Side-chain changes in a minibinder against a hexosyltransferase

The target was a hexosyltransferase from Endopterygota.

Target sequence: VALAFVLGAPPASLRPAIDAEDSLYGDLIVGRSIDSYSNLTLKTLSMLEWADTYCPRAPRLLKTDDDMFINVPRLLKFATAPNRVNATKTIWGKVVKKSLPKRTTKSKYYVSPLQFPGKVFPDFATGPAYLVSGDAVRLLLGAAGGERYLRLEDVFVTGVLAARLKISRVHSAEFYNRKVAPHPCAVQRGIAIHMVRYHEQFDLWRKLLDGKTKCAS

Starting minibinder sequence: SIFFRTFRYTSPDGKVSRLIFVAFEDDDVIESVSFTKDDDGNPIAVIEYRDKNGKPRKKIIPLS

This is the structural model for those sequences.
């Protein structure tokens, strides 16, 4: 796999790694964020469509939020590993199983029965970041039309659509998809980490690149 | 209930084909979909529809 594609605007901490990886290998394409969409599900669908139109041969596609720290070298090593490099119809990420819709309007993750009448969500990869096999992108786009709107983008795309299409959701521990201490050793082995503050991302990336921090193995 | 609808845009020269996703209420009645340009020449889709009360509405979707 020579190409990886990143959906969404990359975090500022990711920019130096993107530039270094691209200059060395020429195998990274950064997708465009479409800020005119306020609906996250529509935003993700539009970005997947953009990638399918302009990068249809991209073997892997990373969806990420803009407040994520992404370890691009580790992502590329992950995507090209022998056990994953030829995989089809697969989504890798932090997979959640047997998750219940939140039915109180007090929750920011509230989902009405009109949007999802079931009691249990299908397995899904959480929306901060997940990696999609390139063949699955077109399948997901083809299945989205006529579907009931669901405000949770990750549940819709990687849960509802993926389950219907029999696209595998494979849990991968490297997708932390949560806040961790902004220390190189806490993030060193991860691919995708949710960061709270912008300046912490820059300092963290500098410490990873300078090689001075020693970590237990 | 809100549902996703899809529309295909094909550029005048036939070289670009895009799929557009839009959300509509199940009572919304889509009356027309047209592909045109805004005042700056950027391609847009204009979707005219009636809501559940019969009131004419439109959505404008940038295509670039």
């Amino acid at each position: 796999v020579a190409l990886a594609f990143v959906l969404g605007a990359p975090p500022a901490s990711l920019r130096p790694a993107i530039d270094a990886e691209d200059s060395l290998y020429g195998d990274l394409i950064v997708g465009r964020s479409i800020d005119s969409y306020s609906n996250l599900t529509l935003k993700t669908l539009s970005m997947l469509e953009w990638a399918d139109t302009y990068c249809p041969r991209a073997p892997r596609l990373l969806k990420t939020d803009d407040d994520m720290f992404i370890n691009v070298p580790r992502l590329l090593k992950f995507a090209t590993a022998p056990n994953r490099v030829n995989a089809t119809k697969t989504i890798w990420g932090k997979v959640v199983k047997k998750s219940l819709p939140k039915r109180t309007t007090k929750s920011k993750y509230y989902v009405s029965p009109l949007q999802f009448p079931g009691k249990v969500f299908p397995d899904f990869a959480t929306g901060p970041a997940y990696l999609v096999s390139g063949d699955a992108v077109r399948l997901l786009l083809g299945a989205a039309g006529g579907e009931r709107y669901l405000r949770l983008e990750d549940v819709f795309v990687t849960g509802v659509l993926a389950a219907r299409l029999k696209i595998s959701r494979v849990h991968s521990a490297e997708f932390y998809n949560r806040k961790v201490a902004p220390h190189p050793c806490a993030v060193q082995r991860g691919i995708a980490i949710h960061m709270v503050r912008y300046h912490e991302q820059f300092d963290l990336w500098r410490k990873l690149l300078d090689g001075k921090t020693k970590c237990a193995s | 209930s809100i549902f996703f609808r899809t529309f295909r845009y094909t550029s005048p020269d036939g070289k670009v084909s895009r799929l557009i996703f839009v959300a509509f209420e199940d009572d919304d009645v889509i009356e027309s979909v047209s592909f045109t340009k805004d005042d700056d020449g950027n391609p847009i889709a204009v979707i005219e529809y009636r809501d559940k009360n019969g009131k004419p509405r439109k959505k404008i979707i940038p295509l670039s």

All structures and binding outcomes described here were computed, not measured.

The first variant carried I2F and A23F. In binder strand 1, Ile2 lay against target Tyr149 and hydrogen-bonded with it backbone to backbone, while Ala23 in strand 2 grazed target Leu42. By the model, the variant was less likely to bind than the starting design, which remained the baseline. It could not be placed reliably on the target, perhaps because the added rings caused crowding.

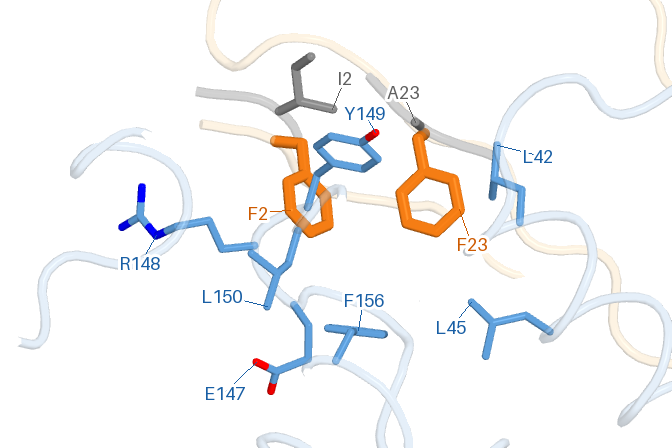
I2F and A23F overlaid on the baseline pose, with old side chains gray, new ones orange, and target residues including Leu42 and Tyr149 blue. Each close-up shows one of several predicted models, with close polar atoms joined by dashes; some don't hold up in repeat predictions, and the text doesn't count them.

S1D was paired with R18N. The binder's Ser1 hydrogen-bonded to target Arg148. Arg18, in binder strand 2, rested on the target's helical Glu49, Thr53 and Tyr54, forming a salt bridge to Glu49 and a hydrogen bond to Tyr54. The pair was inferior by the score, and its placement was uncertain. Short, neutral asparagine cannot form that salt bridge, a plausible cost.

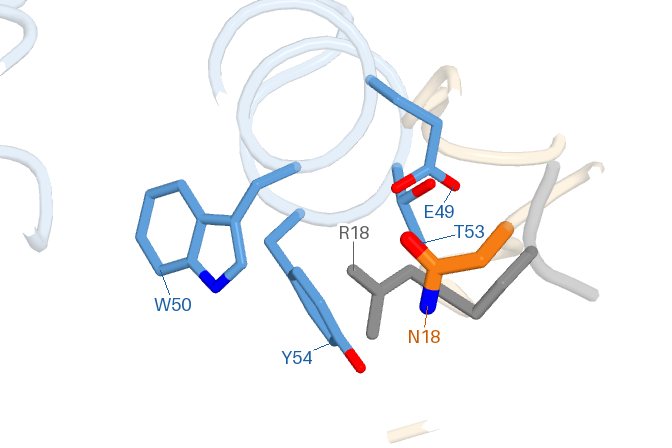
R18N overlaid on the baseline pose beside target Glu49, Thr53 and Tyr54.

Another variant combined R18N with F3L, replacing a strand 1 phenylalanine that leaned on target Glu147 and Arg148. The model judged it less likely to bind and gave no dependable complex. Suspicion fell on the recurring R18N, although that mutation was never tested alone.

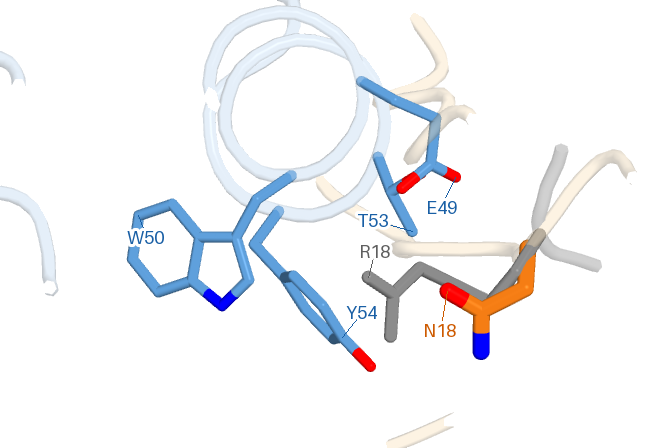
R18N from the variant containing F3L, superimposed near target Glu49 and Tyr54.

F3A and F21V shortened both Phe3 and Phe21 of the binder. The latter, in strand 2, sat against target Leu45, Glu49, Leu141 and Ala144. By the score, this variant was inferior. Its contacts were unresolved, but valine probably covered that largely nonpolar patch less fully, and alanine offered little surface in place of the other ring.

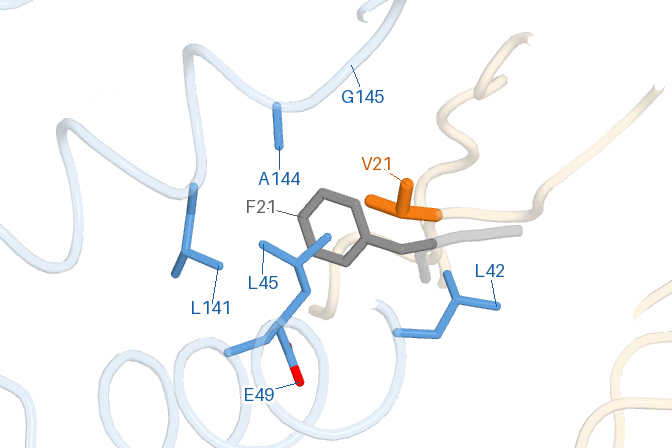
F21V overlaid on the baseline pose among target Leu45, Leu141 and Ala144.

F4V came with F21I, again altering the ring beside target Leu141. Phe4, in binder strand 1, touched target Thr41, Leu42, Leu45, Glu147, Arg148, Tyr149 and Phe156, and its backbone hydrogen-bonded to those of target Gly146 and Glu147. Binding was less likely by the model, and no clear arrangement emerged. Removing both rings together may have left too little hydrophobic bulk.

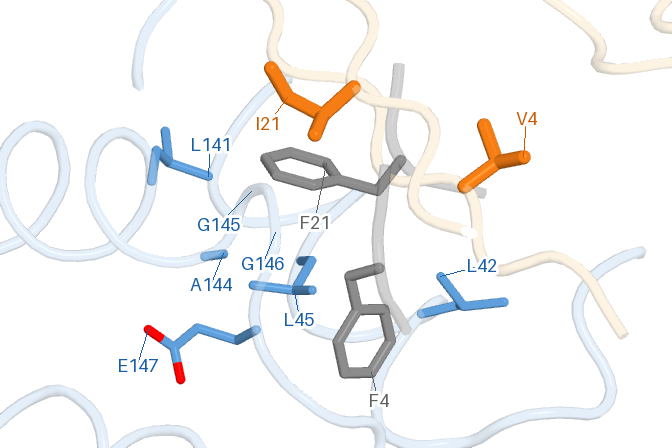
F4V and F21I superimposed near target Leu42, Leu45 and Leu141.

I2V trimmed the binder side chain beside target Tyr149, while S17H enlarged a strand 2 serine that only brushed target Glu49 and Thr53. The score rated the combination inferior. Without a trustworthy complex, the contacts offered no explanation.

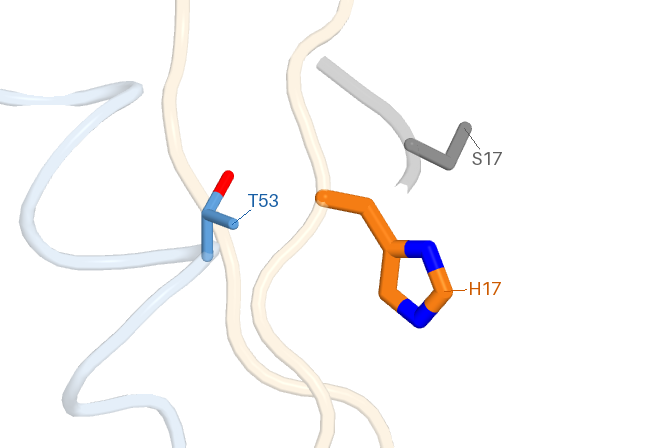
S17H overlaid on the baseline pose next to target Thr53.

A23K and S64Y changed two peripheral binder residues: Ala23, near target Leu42, and the terminal Ser64, which skimmed target Arg32. This variant was less likely to bind, according to the model. Its position was doubtful, though a charged lysine might have been poorly suited to the neighborhood of a leucine.

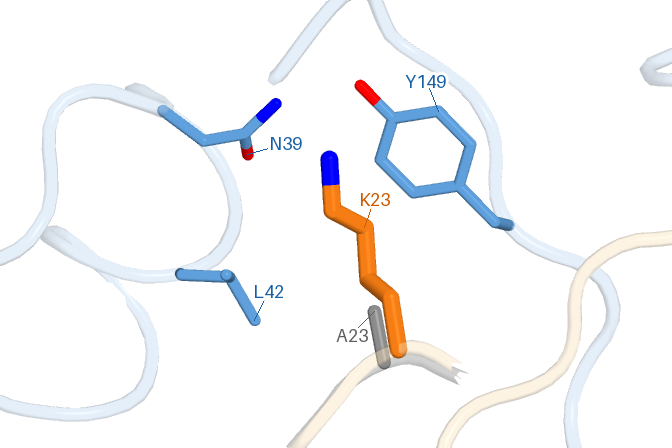
A23K with target Asn39, Leu42 and Tyr149.

S1V and R18M put nonpolar side chains at the binder positions that bonded to target Arg148 and to target Glu49 and Tyr54, respectively. The result was inferior by the score and lacked a well-defined binding mode. Methionine retains much of arginine's reach but none of its charge, so lost polar interactions were a possible cause.

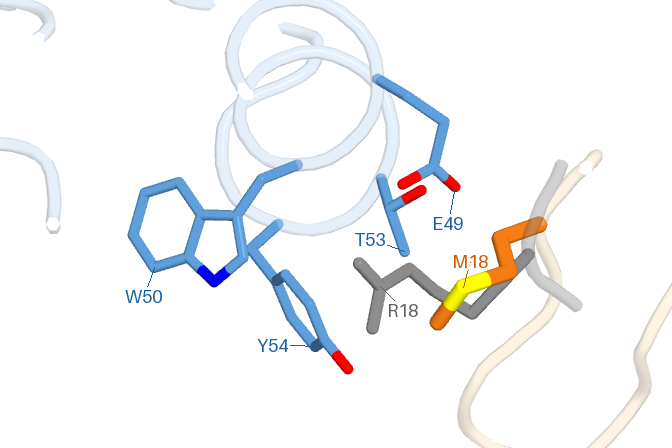
R18M superimposed beside target Glu49, Thr53 and Tyr54.

In the next variant, I2W altered the binder's contact with target Tyr149, and R18L replaced the salt-bridge partner of target Glu49. The model found binding less likely and could not settle on a placement. Tryptophan's bulk, leucine's lack of charge, or both could have been responsible.

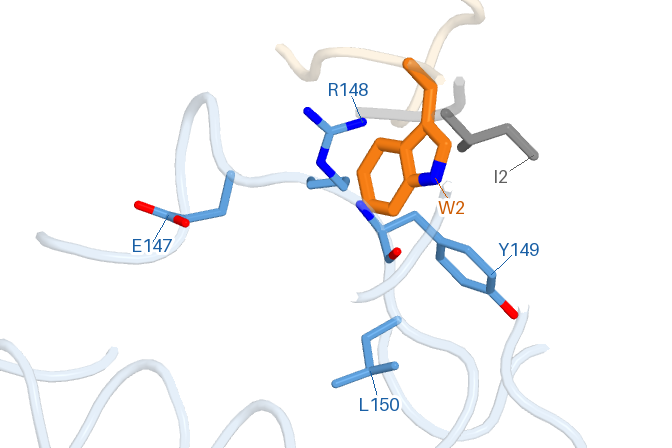
I2W overlaid on the baseline pose near target Arg148 and Tyr149.

F4H and F21L exchanged the two binder rings that shared target Leu45. By the score this was an inferior design, so the starting sequence was still the baseline. No reliable contacts were available, but a more polar histidine and a smaller leucine may have matched the hydrophobic surface less well.

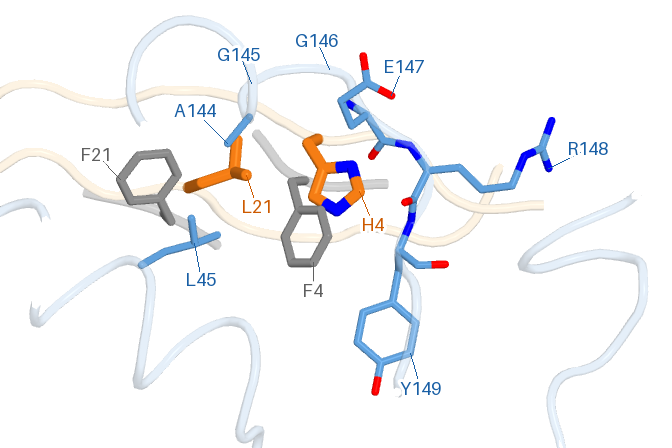
F4H and F21L superimposed near target Leu45, Ala144 and Tyr149.

I2M and S64N changed the binder residues adjoining target Tyr149 and, more loosely, target Arg32. The variant was more likely to bind, by the model, and became the baseline. The binder's Met2 kept both the backbone bonding and the packing with Tyr149, whereas its Asn64 had no persistent partner. Flexible, unbranched methionine may have fitted the ring more comfortably, but the contacts did not reveal which mutation helped.

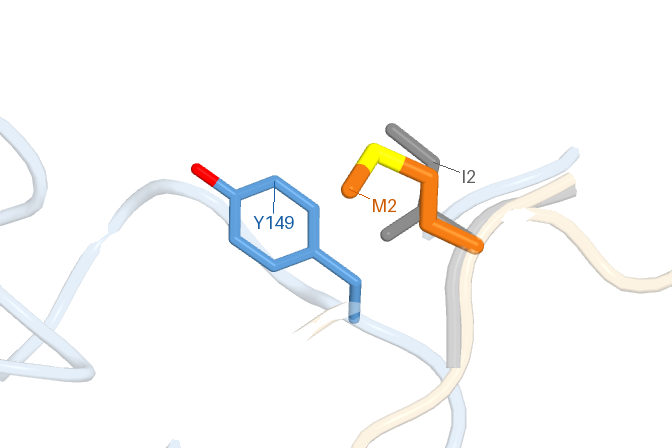
I2M beside target Tyr149.

On this baseline, R18K replaced the arginine spanning target Glu49, Thr53 and Tyr54, and P62T replaced a strand 5 proline in faint contact with target Ser36. The variant was far inferior by the score and was dropped. It had no credible docked arrangement. Lysine preserves charge, so arginine's flat, hydrogen-bonding guanidinium group may have mattered, although losing the proline's rigidity could also have contributed.

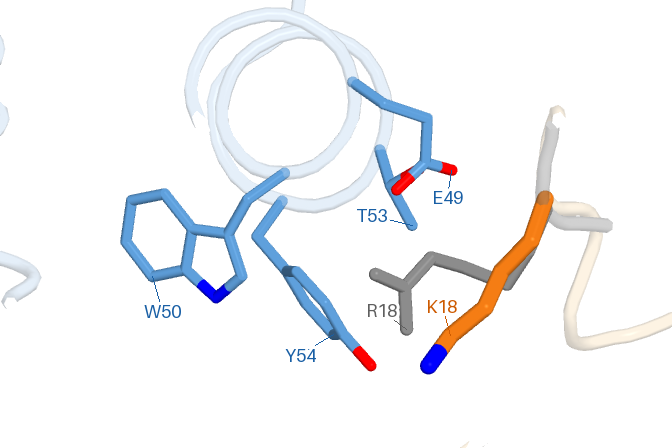
R18K with target Glu49, Trp50, Thr53 and Tyr54.

F3R was combined with I61V. The binder's Phe3 at this stage rested on target Arg148, and Ile61 in its strand 5 just reached target Tyr37. Superior by the score, the variant became the baseline. The binder shifted, and its Arg3 lay along target Glu147 and Arg148 while hydrogen-bonding to the backbone of target Gly146; its Val61 made no lasting contact. The new bond may have outweighed repulsion between the neighboring arginines, though neither mutation was isolated.

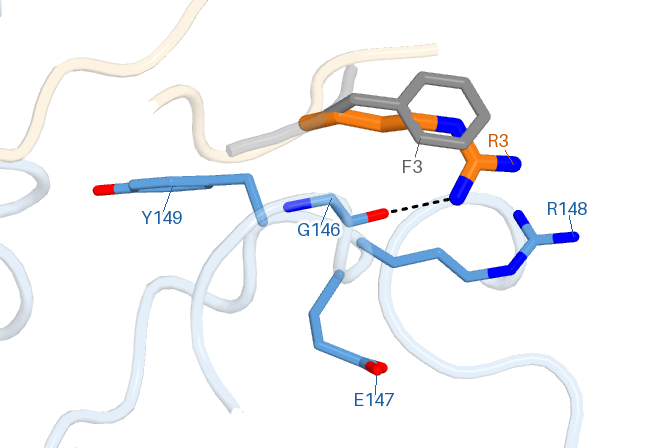
F3R near target Gly146, Glu147 and Arg148, with the old binder overlaid on the new pose.

F4I replaced the binder ring seated among target Leu42, Leu45, Tyr149, Phe156 and their neighbors, and P43S changed a strand 4 residue with no regular target contact. By the model, this variant was far more likely to bind, and both mutations entered the baseline. The binder's Ile4 kept the backbone hydrogen bonds but confined its packing to target Leu42, Tyr149 and Phe156. The pose moved again, bringing binder Val16 against target Thr53 and Tyr54, and binder Val61 against target Tyr37. A compact hydrophobic residue, with binder Phe21 still present, may have allowed better seating overall, but P43S could also have adjusted the fold.

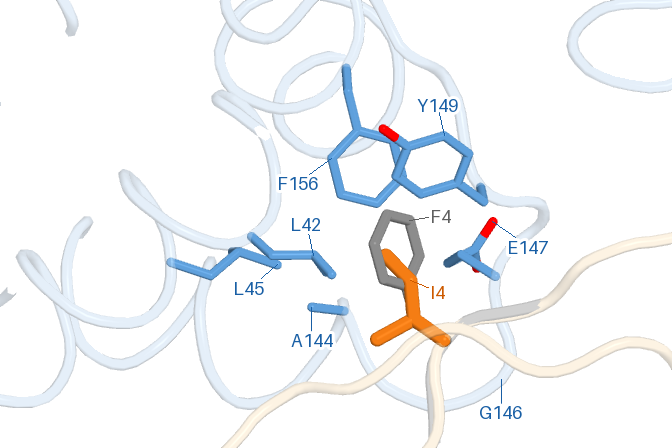
F4I among target Leu42, Tyr149 and Phe156.

M2E and L19P followed. Binder Met2 lay against target Tyr149, while Leu19 in binder strand 2 touched target Glu49 and hydrogen-bonded to it through its own backbone. The score placed the variant far below the baseline, which was kept. The binder's Glu2 retained backbone bonding but lost the packing, and its Pro19 retained packing but lost the hydrogen bond, as expected for a residue without an amide hydrogen. Binder Ser1 gained contact with target Leu114, but binder Val16 left target Thr53 and Tyr54, and binder Arg18 also left Thr53. These losses together probably accounted for the decline.

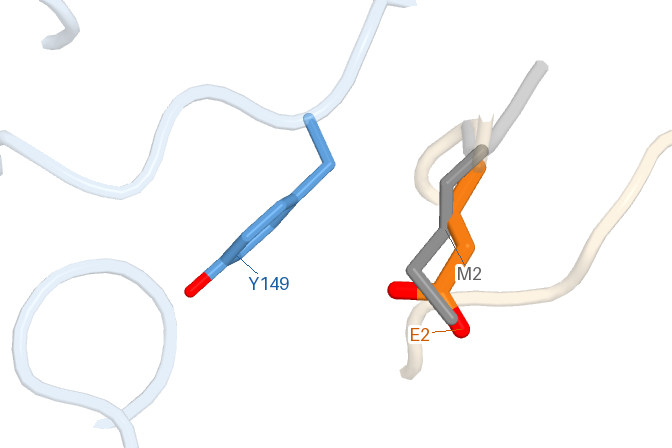
M2E beside target Tyr149.

V16Y enlarged the binder loop residue resting on target Thr53 and Tyr54, and S43L changed a binder serine with no consistent target partner. The model rated the variant less likely to bind, and the baseline stood. Binder Tyr16 hydrogen-bonded to target Tyr54 but gave up valine's packing, and binder Arg18 no longer packed against that ring. Binder Leu43 gained no stable contact. The added bond apparently did not repay the lost close fit, although an indirect effect of S43L remained possible.

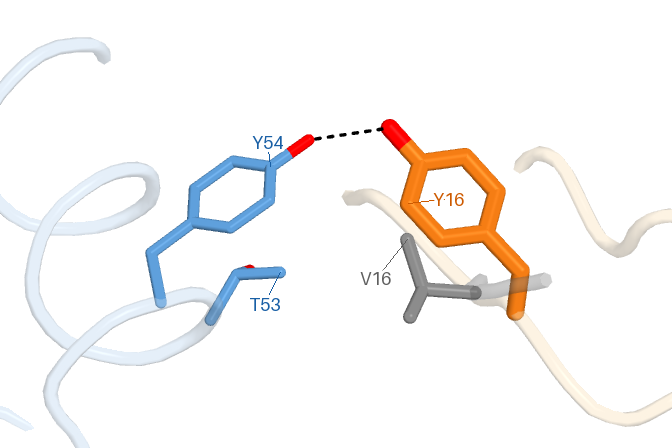
V16Y with target Thr53 and Tyr54.

The best design overall carried I2M, F3R, F4I, P43S, I61V and S64N. It was far superior to the start by the score, and its interface was predicted with confidence.

Final sequence: SMRIRTFRYTSPDGKVSRLIFVAFEDDDVIESVSFTKDDDGNSIAVIEYRDKNGKPRKKIVPLN

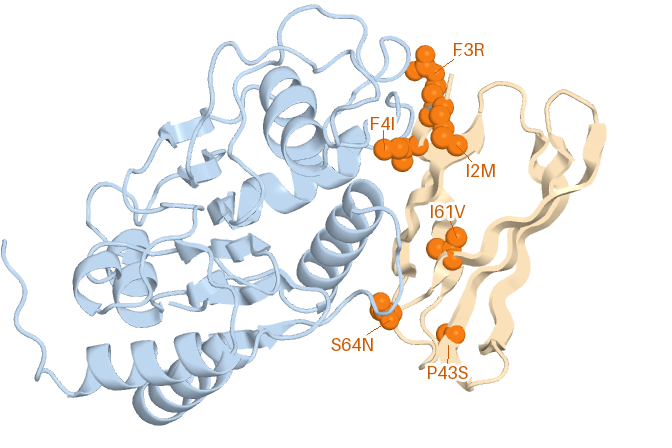
The final complex, with the target pale blue, the binder pale orange and side chains that differ from the start as orange spheres.

The predictions favored a binder whose first strand paired, backbone to backbone, with the target loop at Gly146, Glu147 and Tyr149. The preferred strand had flexible, nonpolar methionine at position 2, arginine reaching the target backbone at position 3, and compact, hydrophobic isoleucine at position 4. Against the target's helices, the model favored a small nonpolar binder residue at 16, arginine at 18 for target Glu49 and Tyr54, a free backbone amide at 19, and phenylalanine at 21, which covered the patch around target Leu45 and Leu141 and hydrogen-bonded through its backbone to target Tyr37. Further packing joined binder Ala23 to target Tyr149, binder Val61 and Pro62 to target Tyr37, and binder Asn64 to target Ile34.

The predictions argued against replacing the binder's Arg18, even with lysine, or shrinking its Phe21. They also disfavored aromatic or acidic residues at position 2, tyrosine at 16, proline at 19 and large side chains at 23. Because every variant carried two mutations, each of these preferences was an inference from paired changes.